# Minibinder design against an AlpA family regulatory protein

A tryptophan, its broad indole ring carried on a helix, is the most distinctive residue of this site on an AlpA family phage regulatory protein from Geoanaerobacter pelophilus. Around it lie small nonpolar side chains, a proline-containing loop and several arginines.

Target sequence: MGNLCGQSDSTTDRLIRLNEVLERIPVSRSTWWAGVKSGRFPAPVRNLGPRIAAWRLSIIMKIAKGEGWQ

Starting minibinder, 78 residues: PSVEEIAKRLKKKADKQFRGKSKKIMRKVYKAADEYARDVLREPGSLDEVIDDRMDDLMALVIRLEKAMAAGEEEENG

Co-folded model of the target and the binder:
Amino acid sequence: MGNLCGQSDSTTDRLIRLNEVLERIPVSRSTWWAGVKSGRFPAPVRNLGPRIAAWRLSIIMKIAKGEGWQ
Amino acid sequence: PSVEEIAKRLKKKADKQFRGKSKKIMRKVYKAADEYARDVLREPGSLDEVIDDRMDDLMALVIRLEKAMAAGEEEENG
């Protein structure tokens, strides 16, 4: 639960799916999964278990800005 | 479409996408596909879009399984 008082801070973190990841990081699905396998891109979060592939938006935004994510 | 039909679609796509994976990996993929099929019918929206989302989930599962196997365990049913 982020901001309730009408303050518009865009720092609320959330989980996003691969389609939304690829909108921000313009690579092919195959390139993305290859990077996940090699460690170049973050692995899906584990708190949802192995059934759902999702990534933290904050981490994806760091990658999109060209920053390190580790 | 029935739960059984959706499960068959997911498994057929998985056979094509994960051709050559070990029997142990494919067994877990099929179990996950059966479980996903029950959820697909409850999801609003296009069936094709929901199935594609599940295929992304299956890919993540396969990568986790291969990484775990490479880290320390040989396939027992080699």
């Amino acid at each position: 639960m982020g901001n309730l008082c009408g303050q518009s801070d865009s720092t609320t973190d959330r989980l996003i799916r691969l389609n939304e990841v690829l909108e921000r990081i313009p690579v092919s699905r195959s390139t993305w999964w290859a990077g996940v396998k090699s460690g170049r891109f973050p692995a899906p979060v584990r708190n949802l278990g192995p059934r759902i592939a999702a990534w933290r938006l904050s981490i994806i935004m760091k990658i999109a800005k060209g920053e390190g994510w580790q | 479409p029935s739960v059984e039909e959706i499960a068959k679609r997911l498994k057929k796509k998985a056979d094509k996408q994960f051709r050559g994976k070990s029997k142990k990996i494919m067994r877990k993929v099929y179990k996950a596909a059966d479980e996903y099929a029950r959820d697909v019918l409850r999801e609003p929206g296009s069936l094709d879009e929901v199935i594609d989302d599940r295929m992304d989930d299956l890919m993540a599962l396969v990568i986790r399984l291969e990484k775990a196997m490479a880290a320390g365990e040989e396939e027992e049913n080699g």

All structures here were computed, and each change in binding reflects a prediction about the interface rather than a measurement. The binder started with its third helix against the target's W33 and its second helix beside the target's R51. Each round modified the working design, the best variant up to that point. Substitutions always refer to the binder.

## Round 1: A60W

The binder's A60, on helix 3, rested against the target's W33. Computationally, the binder carrying A60W bound more favorably than the starting design, and it became the working design.

The indole kept the W33 contact and reached the target's A43, P44 and A53, probably filling nonpolar space that a methyl group had left empty. The binder's D53 also settled against the target's R17, hydrogen-bonding through its own backbone, while the binder's R64 gained a hydrogen bond to the backbone of the target's P50.

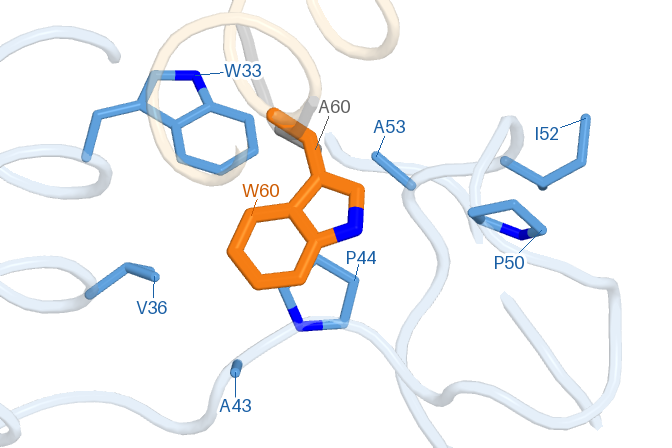
A60W near the target's W33, A43, P44 and A53, with the old side chain in gray, the new one in orange and target residues in blue. Only one of the repeated predictions is pictured each time, with dashes for its possible hydrogen bonds; the text counts only contacts that most of the models share.

## Round 2: D39E + D56E

D39, on the binder's helix 2, formed a salt bridge with the target's R51. D56, on helix 3, formed one with the target's R29 and lay against its L18. With D39E + D56E, the binder was predicted to grip the target far worse, and the pair was dropped.

The variant could not be placed reliably on the target. Both charges had been preserved, which suggested a problem of side-chain length, though this round could not say at which position.

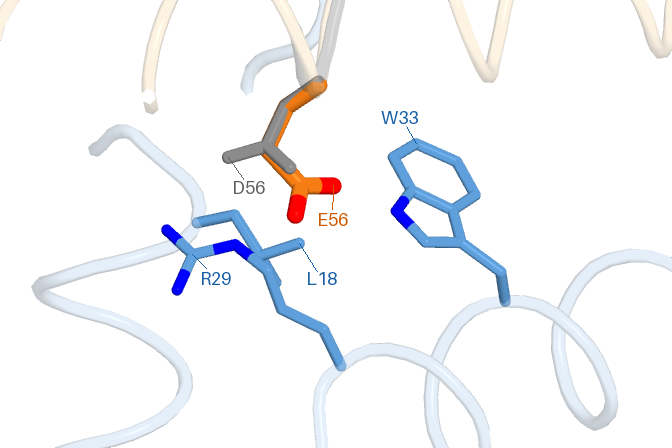
D56E, overlaid on the earlier design's pose, beside the target's L18, R29 and W33.

## Round 3: D56E

This round lengthened only D56, the aspartate that met the target's L18 and R29. In the prediction, variant D56E behaved as a severely compromised binder, and it was not kept.

Again no dependable binding mode emerged, so this substitution was enough to account for the previous result. A short aspartate probably fitted against L18 while holding its charge at the right distance from R29, a fit that one extra methylene could spoil.

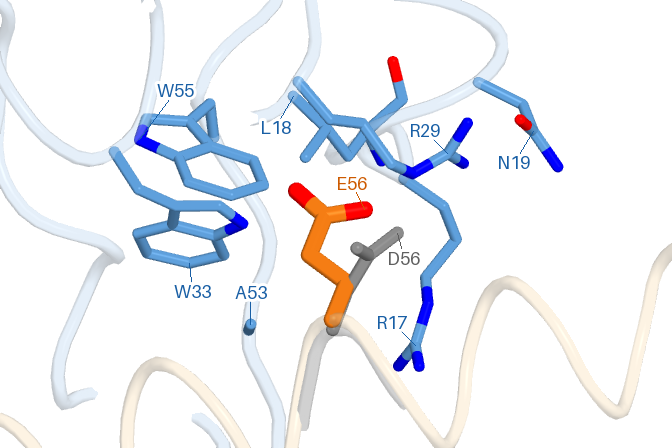
D56E, superimposed on the earlier pose, among target residues including L18, R29 and W33.

## Round 4: D56M + D57W

Next to D56 and its salt bridge to the target's R29, the binder's D57 paired with the target's R17, touched I52 and hydrogen-bonded to the backbone of A53. Computationally, the binder carrying D56M + D57W bound far less favorably than the working design, which stayed in place.

The model found no convincing arrangement for the complex. Larger, uncharged side chains presumably left the target's arginines without partners, although the two substitutions could not be judged separately.

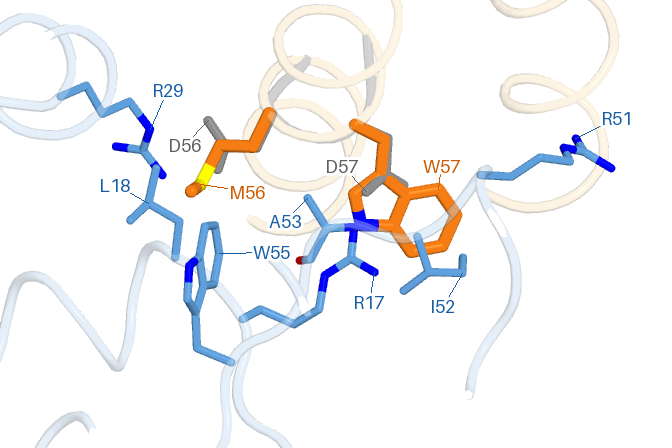
D56M + D57W, laid onto the earlier pose, near the target's R17, L18, R29, I52 and A53.

## Round 5: E35Q + R54W

E35, on the binder's helix 2, made a salt bridge with the target's R51, while R54, on helix 3, sat near the like charge of the target's R17. With E35Q + R54W, the modelled grip on the target was about the same, and the working design was retained.

Q35 only grazed R51, and W54 hardly reached R17. Losing an attraction may have offset relieving a repulsion, or neither may have mattered much.

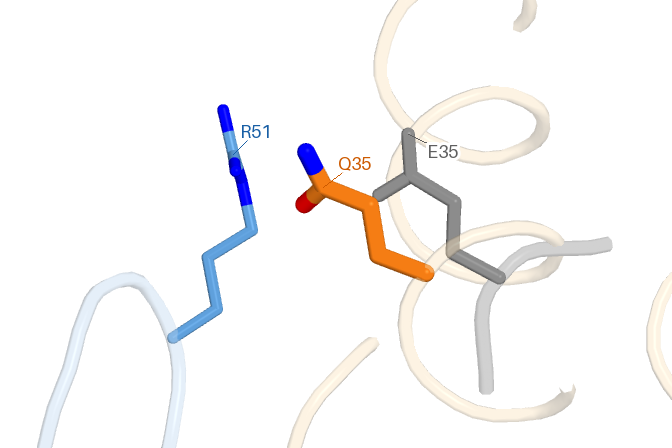
E35Q beside the target's R51.

## Round 6: R54D + D56Y

R54D reversed the binder's charge near the target's R17, and D56Y replaced the aspartate that contacted the target's L18 and R29. Variant R54D + D56Y was predicted to be a much weaker binder and was discarded.

Its position on the target was too uncertain to read contacts from. An acid near R17 was chemically plausible, but any benefit may have been hidden by the loss of D56, where every replacement tried had accompanied a large setback.

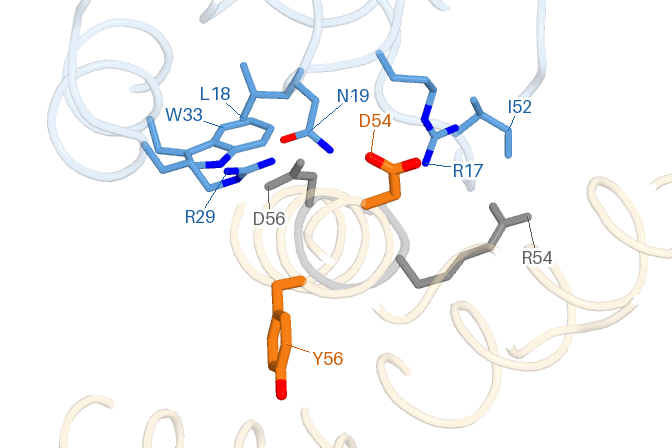
R54D + D56Y, mapped onto the earlier pose, with the target's R17, L18, R29 and W33.

## Round 7: D52E + D57Y

The binder's D52, on helix 3, had no lasting contact with the target, whereas D57 engaged the target's R17, I52 and A53. Computationally, the binder carrying D52E + D57Y compared unfavorably with the working design and was set aside.

E52 still had no steady partner. Y57 lay against the target's R51, I52 and A53 and hydrogen-bonded to the R51 backbone, but the salt bridge to R17 was gone. The binder's Y36 lost its own hydrogen bond to that backbone, its D53 lost the one to R17, and W60 left the target's A53. The bulky ring seemed to have gained contacts at its neighbors' expense.

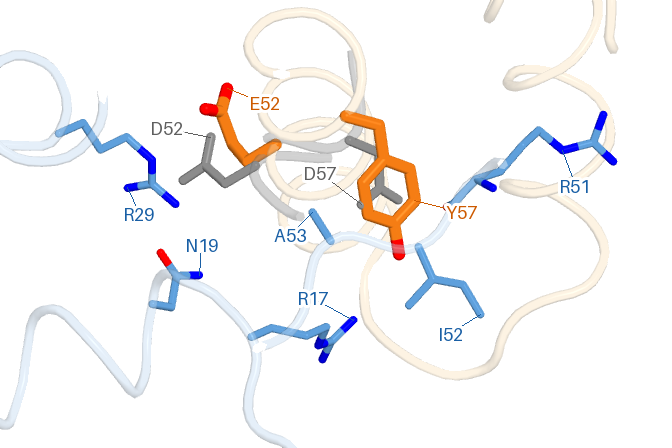
D52E + D57Y near the target's R17, R51, I52 and A53.

## Round 8: D52W + D57L

The same binder positions, the unengaged D52 and the salt-bridging D57, received hydrophobic side chains. With D52W + D57L, the expected grip on the target was far worse, and neither substitution was carried forward.

No trustworthy complex was obtained. Leucine could neither pair with the target's R17 nor hydrogen-bond through its side chain, a likely cause, though the tryptophan may have contributed.

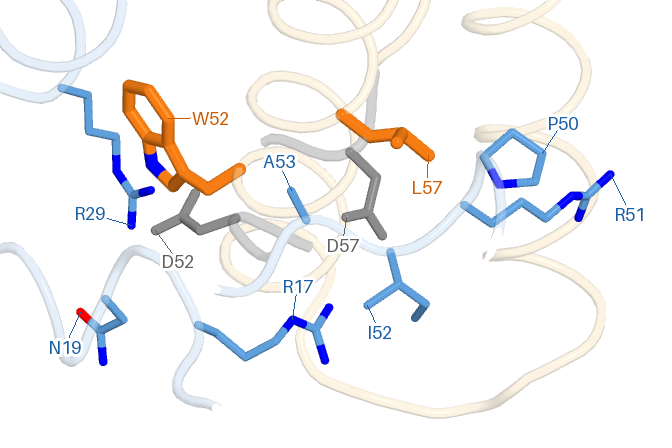
D52W + D57L among target residues including R17, R29, I52 and A53.

## Round 9: W60F

The binder's W60 spanned the target's W33, A43, P44 and A53. Variant W60F behaved in the model as a poorer binder, so the tryptophan stayed.

Phenylalanine kept W33, P44 and A53, lost A43, and picked up the target's P50 and I52. An aromatic ring alone was apparently insufficient, and the larger indole probably matched the surface more fully.

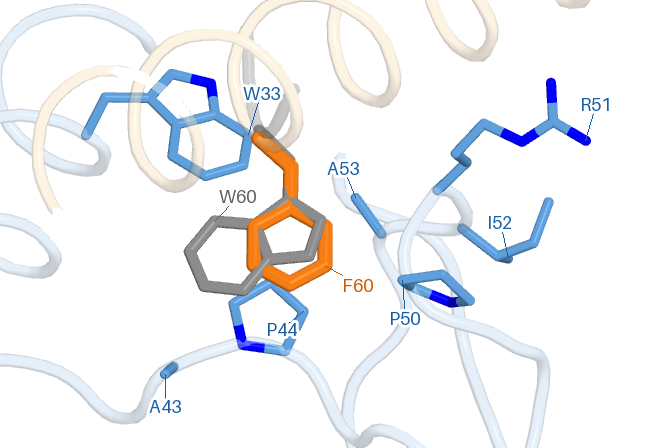
W60F with the target's W33, A43, P44, P50, I52 and A53.

## Round 10: D53N + M59Q

On the binder's helix 3, D53 leaned on the target's R17 and hydrogen-bonded to it through the binder backbone, while M59 touched the target's W33. Computationally, the binder carrying D53N + M59Q bound more favorably, and it became the working design.

N53 still rested on R17, without the hydrogen bond, and Q59 still met W33. These contacts did not explain the gain, and neither substitution was tested alone.

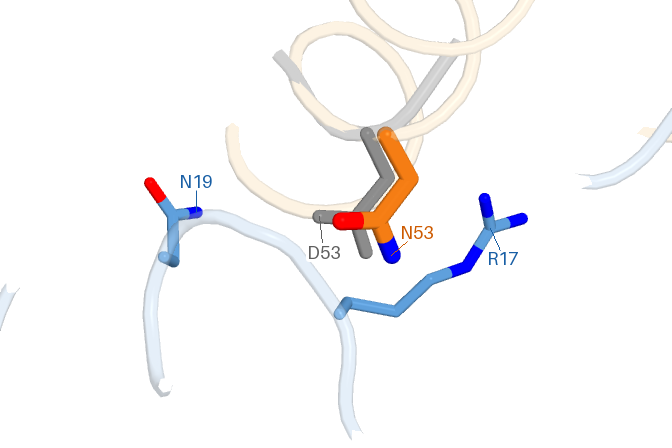
D53N beside the target's R17 and N19.

## Round 11: I63F

I63, further along the binder's helix 3, sat against the target's W33 and K37. With I63F, the binder was predicted to hold the target less well, and isoleucine was kept.

F63 touched K37 but not W33, and the binder's W60 lost a contact it had by then made with the target's V36. The rigid ring probably fitted this space less well than the compact, branched isoleucine.

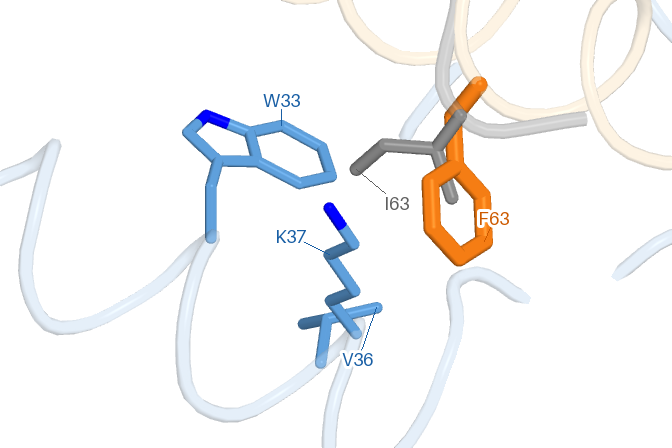
I63F near the target's W33, V36 and K37.

## Round 12: D57N + R64H

The binder's D57 bridged to the target's R17 and contacted R51, I52 and A53. R64, on the same helix, lay on the target's P50 and hydrogen-bonded to its backbone. Variant D57N + R64H came out of the prediction as a compromised binder and was rejected.

N57 hydrogen-bonded to the backbone of the target's R51 and A53 but had no salt bridge, and H64 touched P50 without a hydrogen bond. The binder's W60 traded V36 for P50 and a hydrogen bond to the target's G49 backbone, while Y36 no longer packed on R51. The new hydrogen bonds apparently did not repay these losses.

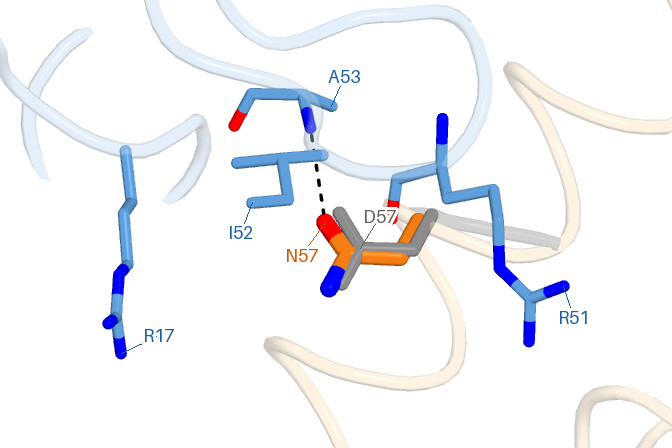
D57N with the target's R17, R51, I52 and A53.

## Round 13: E49D + W60D

E49, on the binder's helix 3, just brushed the target's N19, and W60 covered the target's W33, V36, A43, P44 and A53. Computationally, the binder carrying E49D + W60D bound less favorably than the working design, which was left unchanged.

D49 had no stable contact. D60 kept W33 and A53 and formed a salt bridge with the target's R46, but gave up V36, A43 and P44. The binder's R64 shifted from packing on P50 to lying against the like-charged R46. Uncovering the nonpolar patch was the likeliest cost.

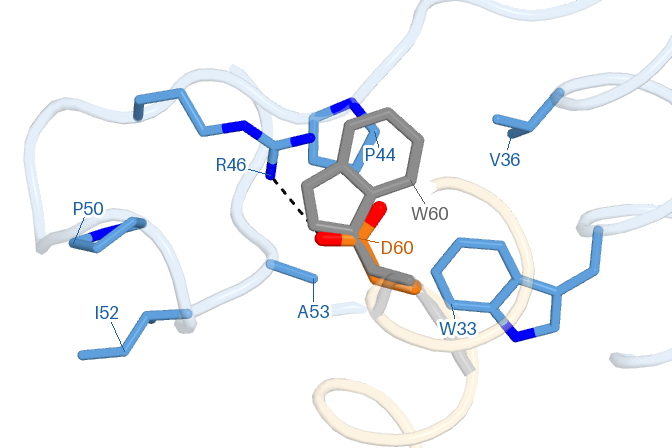
W60D among target residues including W33, V36, P44, R46 and A53.

## Round 14: R64H

This substitution changed only the binder's R64, which packed and hydrogen-bonded at the target's P50. With R64H, the computed grip on the target was weaker, and the arginine remained.

H64 held no consistent contact, although the binder's E66 gained a salt bridge with the target's K37. Histidine probably lacked the reach to bond to the loop backbone. It could therefore have accounted for the decline in round 12 without D57N.

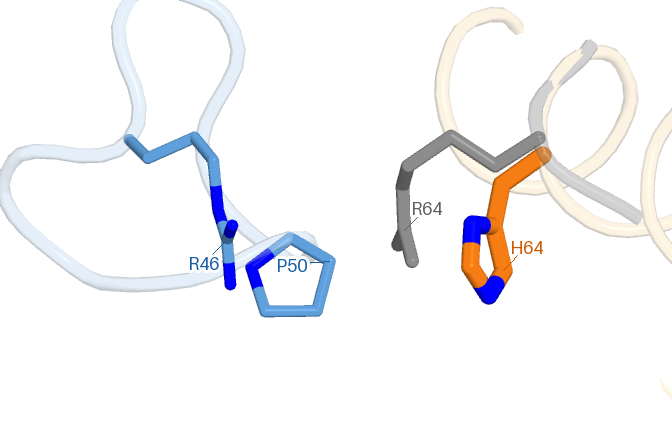
R64H near the target's R46 and P50.

## Round 15: D39E + E49N

By this stage the binder's D39 had no regular target contact, and E49 only skimmed the target's N19. Variant D39E + E49N was predicted to be an improved binder and became the working design.

E39 remained unengaged, while N49 hydrogen-bonded to N19. Two amides can both donate and accept hydrogen bonds, so this pairing was a plausible source of the gain, though E49N was never isolated.

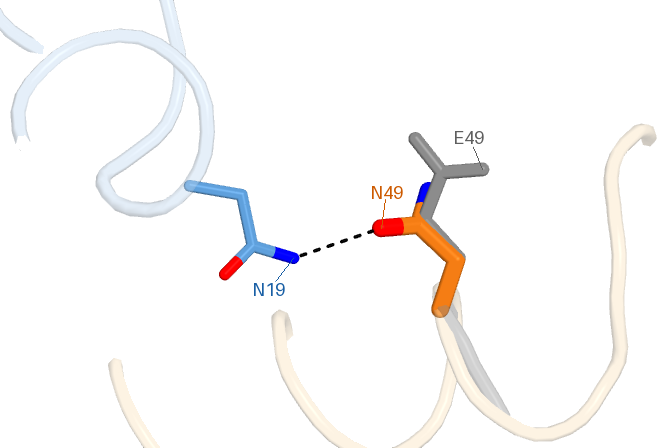
E49N beside the target's N19.

## Round 16: D57N + R64H

The pair from round 12 was applied to the updated working design, where D57 still paired with the target's R17 and R64 still bonded to its P50 backbone. Computationally, the binder carrying D57N + R64H bound far less favorably, and it was not adopted.

N57 again made backbone hydrogen bonds to R51 and A53 without a salt bridge, and H64 now had no steady partner. The binder's W60 gained P50, and Y36 lost its packing on R51. Loosening the hold at both R17 and P50 may explain the large drop.

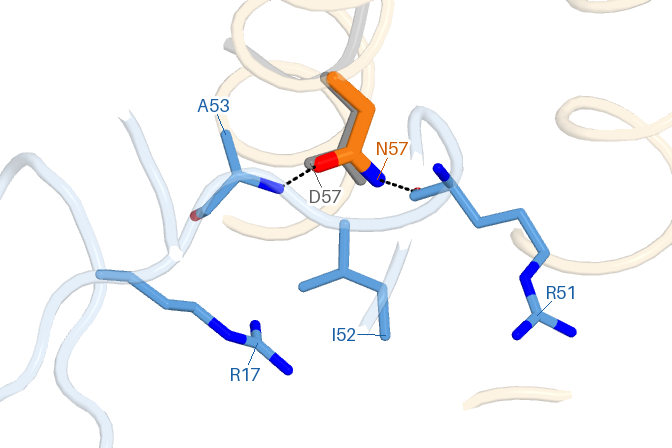
D57N alongside the target's R17, R51, I52 and A53.

## Round 17: Q17R + I63F

The binder's Q17, on helix 1, made no persistent contact, and I63 touched the target's W33 and K37. With Q17R + I63F, the predicted grip on the target worsened, so the working design stood.

The new arginine came near the target's R29, a likely repulsion. F63 met V36 and K37 but again missed W33, as did the binder's D56, which had been touching it. W60 gained a hydrogen bond to the target's P50 backbone. Since I63F had been unfavorable alone, the arginine's share was unclear.

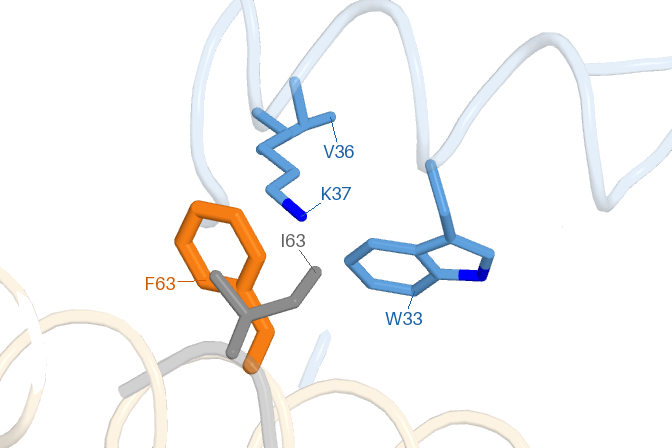
I63F with the target's W33, V36 and K37.

## The resulting design

The best design came from round 15 and carried D39E + E49N + D53N + M59Q + A60W. It was predicted to bind far better than the starting design, with a confidently modelled interface.

Final sequence: PSVEEIAKRLKKKADKQFRGKSKKIMRKVYKAADEYAREVLREPGSLDNVIDNRMDDLQWLVIRLEKAMAAGEEEENG

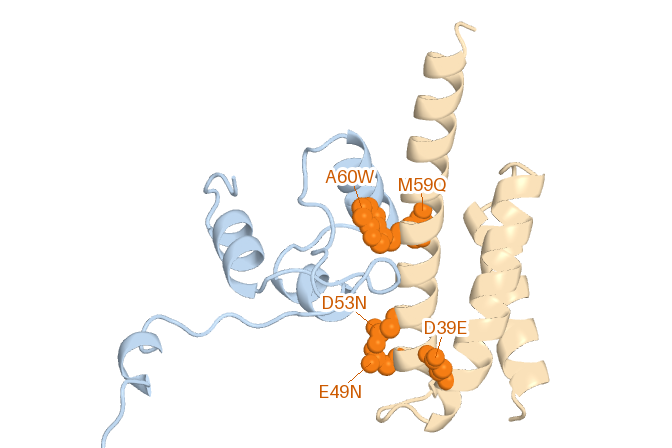
The whole final complex, with the target in pale blue, the binder in pale orange and side chains that differ from the start as orange spheres.

## What the target wants from a binder

The predictions favored a binder whose helix 3 covered the nonpolar patch around the target's W33. Tryptophan at binder position 60 did this better than alanine or phenylalanine, with a compact isoleucine at 63 beside it.

Around that core, they favored a short aspartate at 56 facing the target's R29 and a long arginine at 64 reaching the P50 backbone. Aspartate at 57, paired with the target's R17, was also preferred, though it was only ever changed alongside another residue. Neutral amides at 49, 53 and 59 arrived in favorable pairs, with the hydrogen bond from position 49 to the target's N19 the clearest new contact. On helix 2, E35 and Y36 met the target's R51, although the E35 salt bridge was not shown to be essential.

The predictions argued against lengthening or neutralizing position 56, putting bulky uncharged residues at 57, shrinking or charging 60, placing phenylalanine at 63 and shortening 64.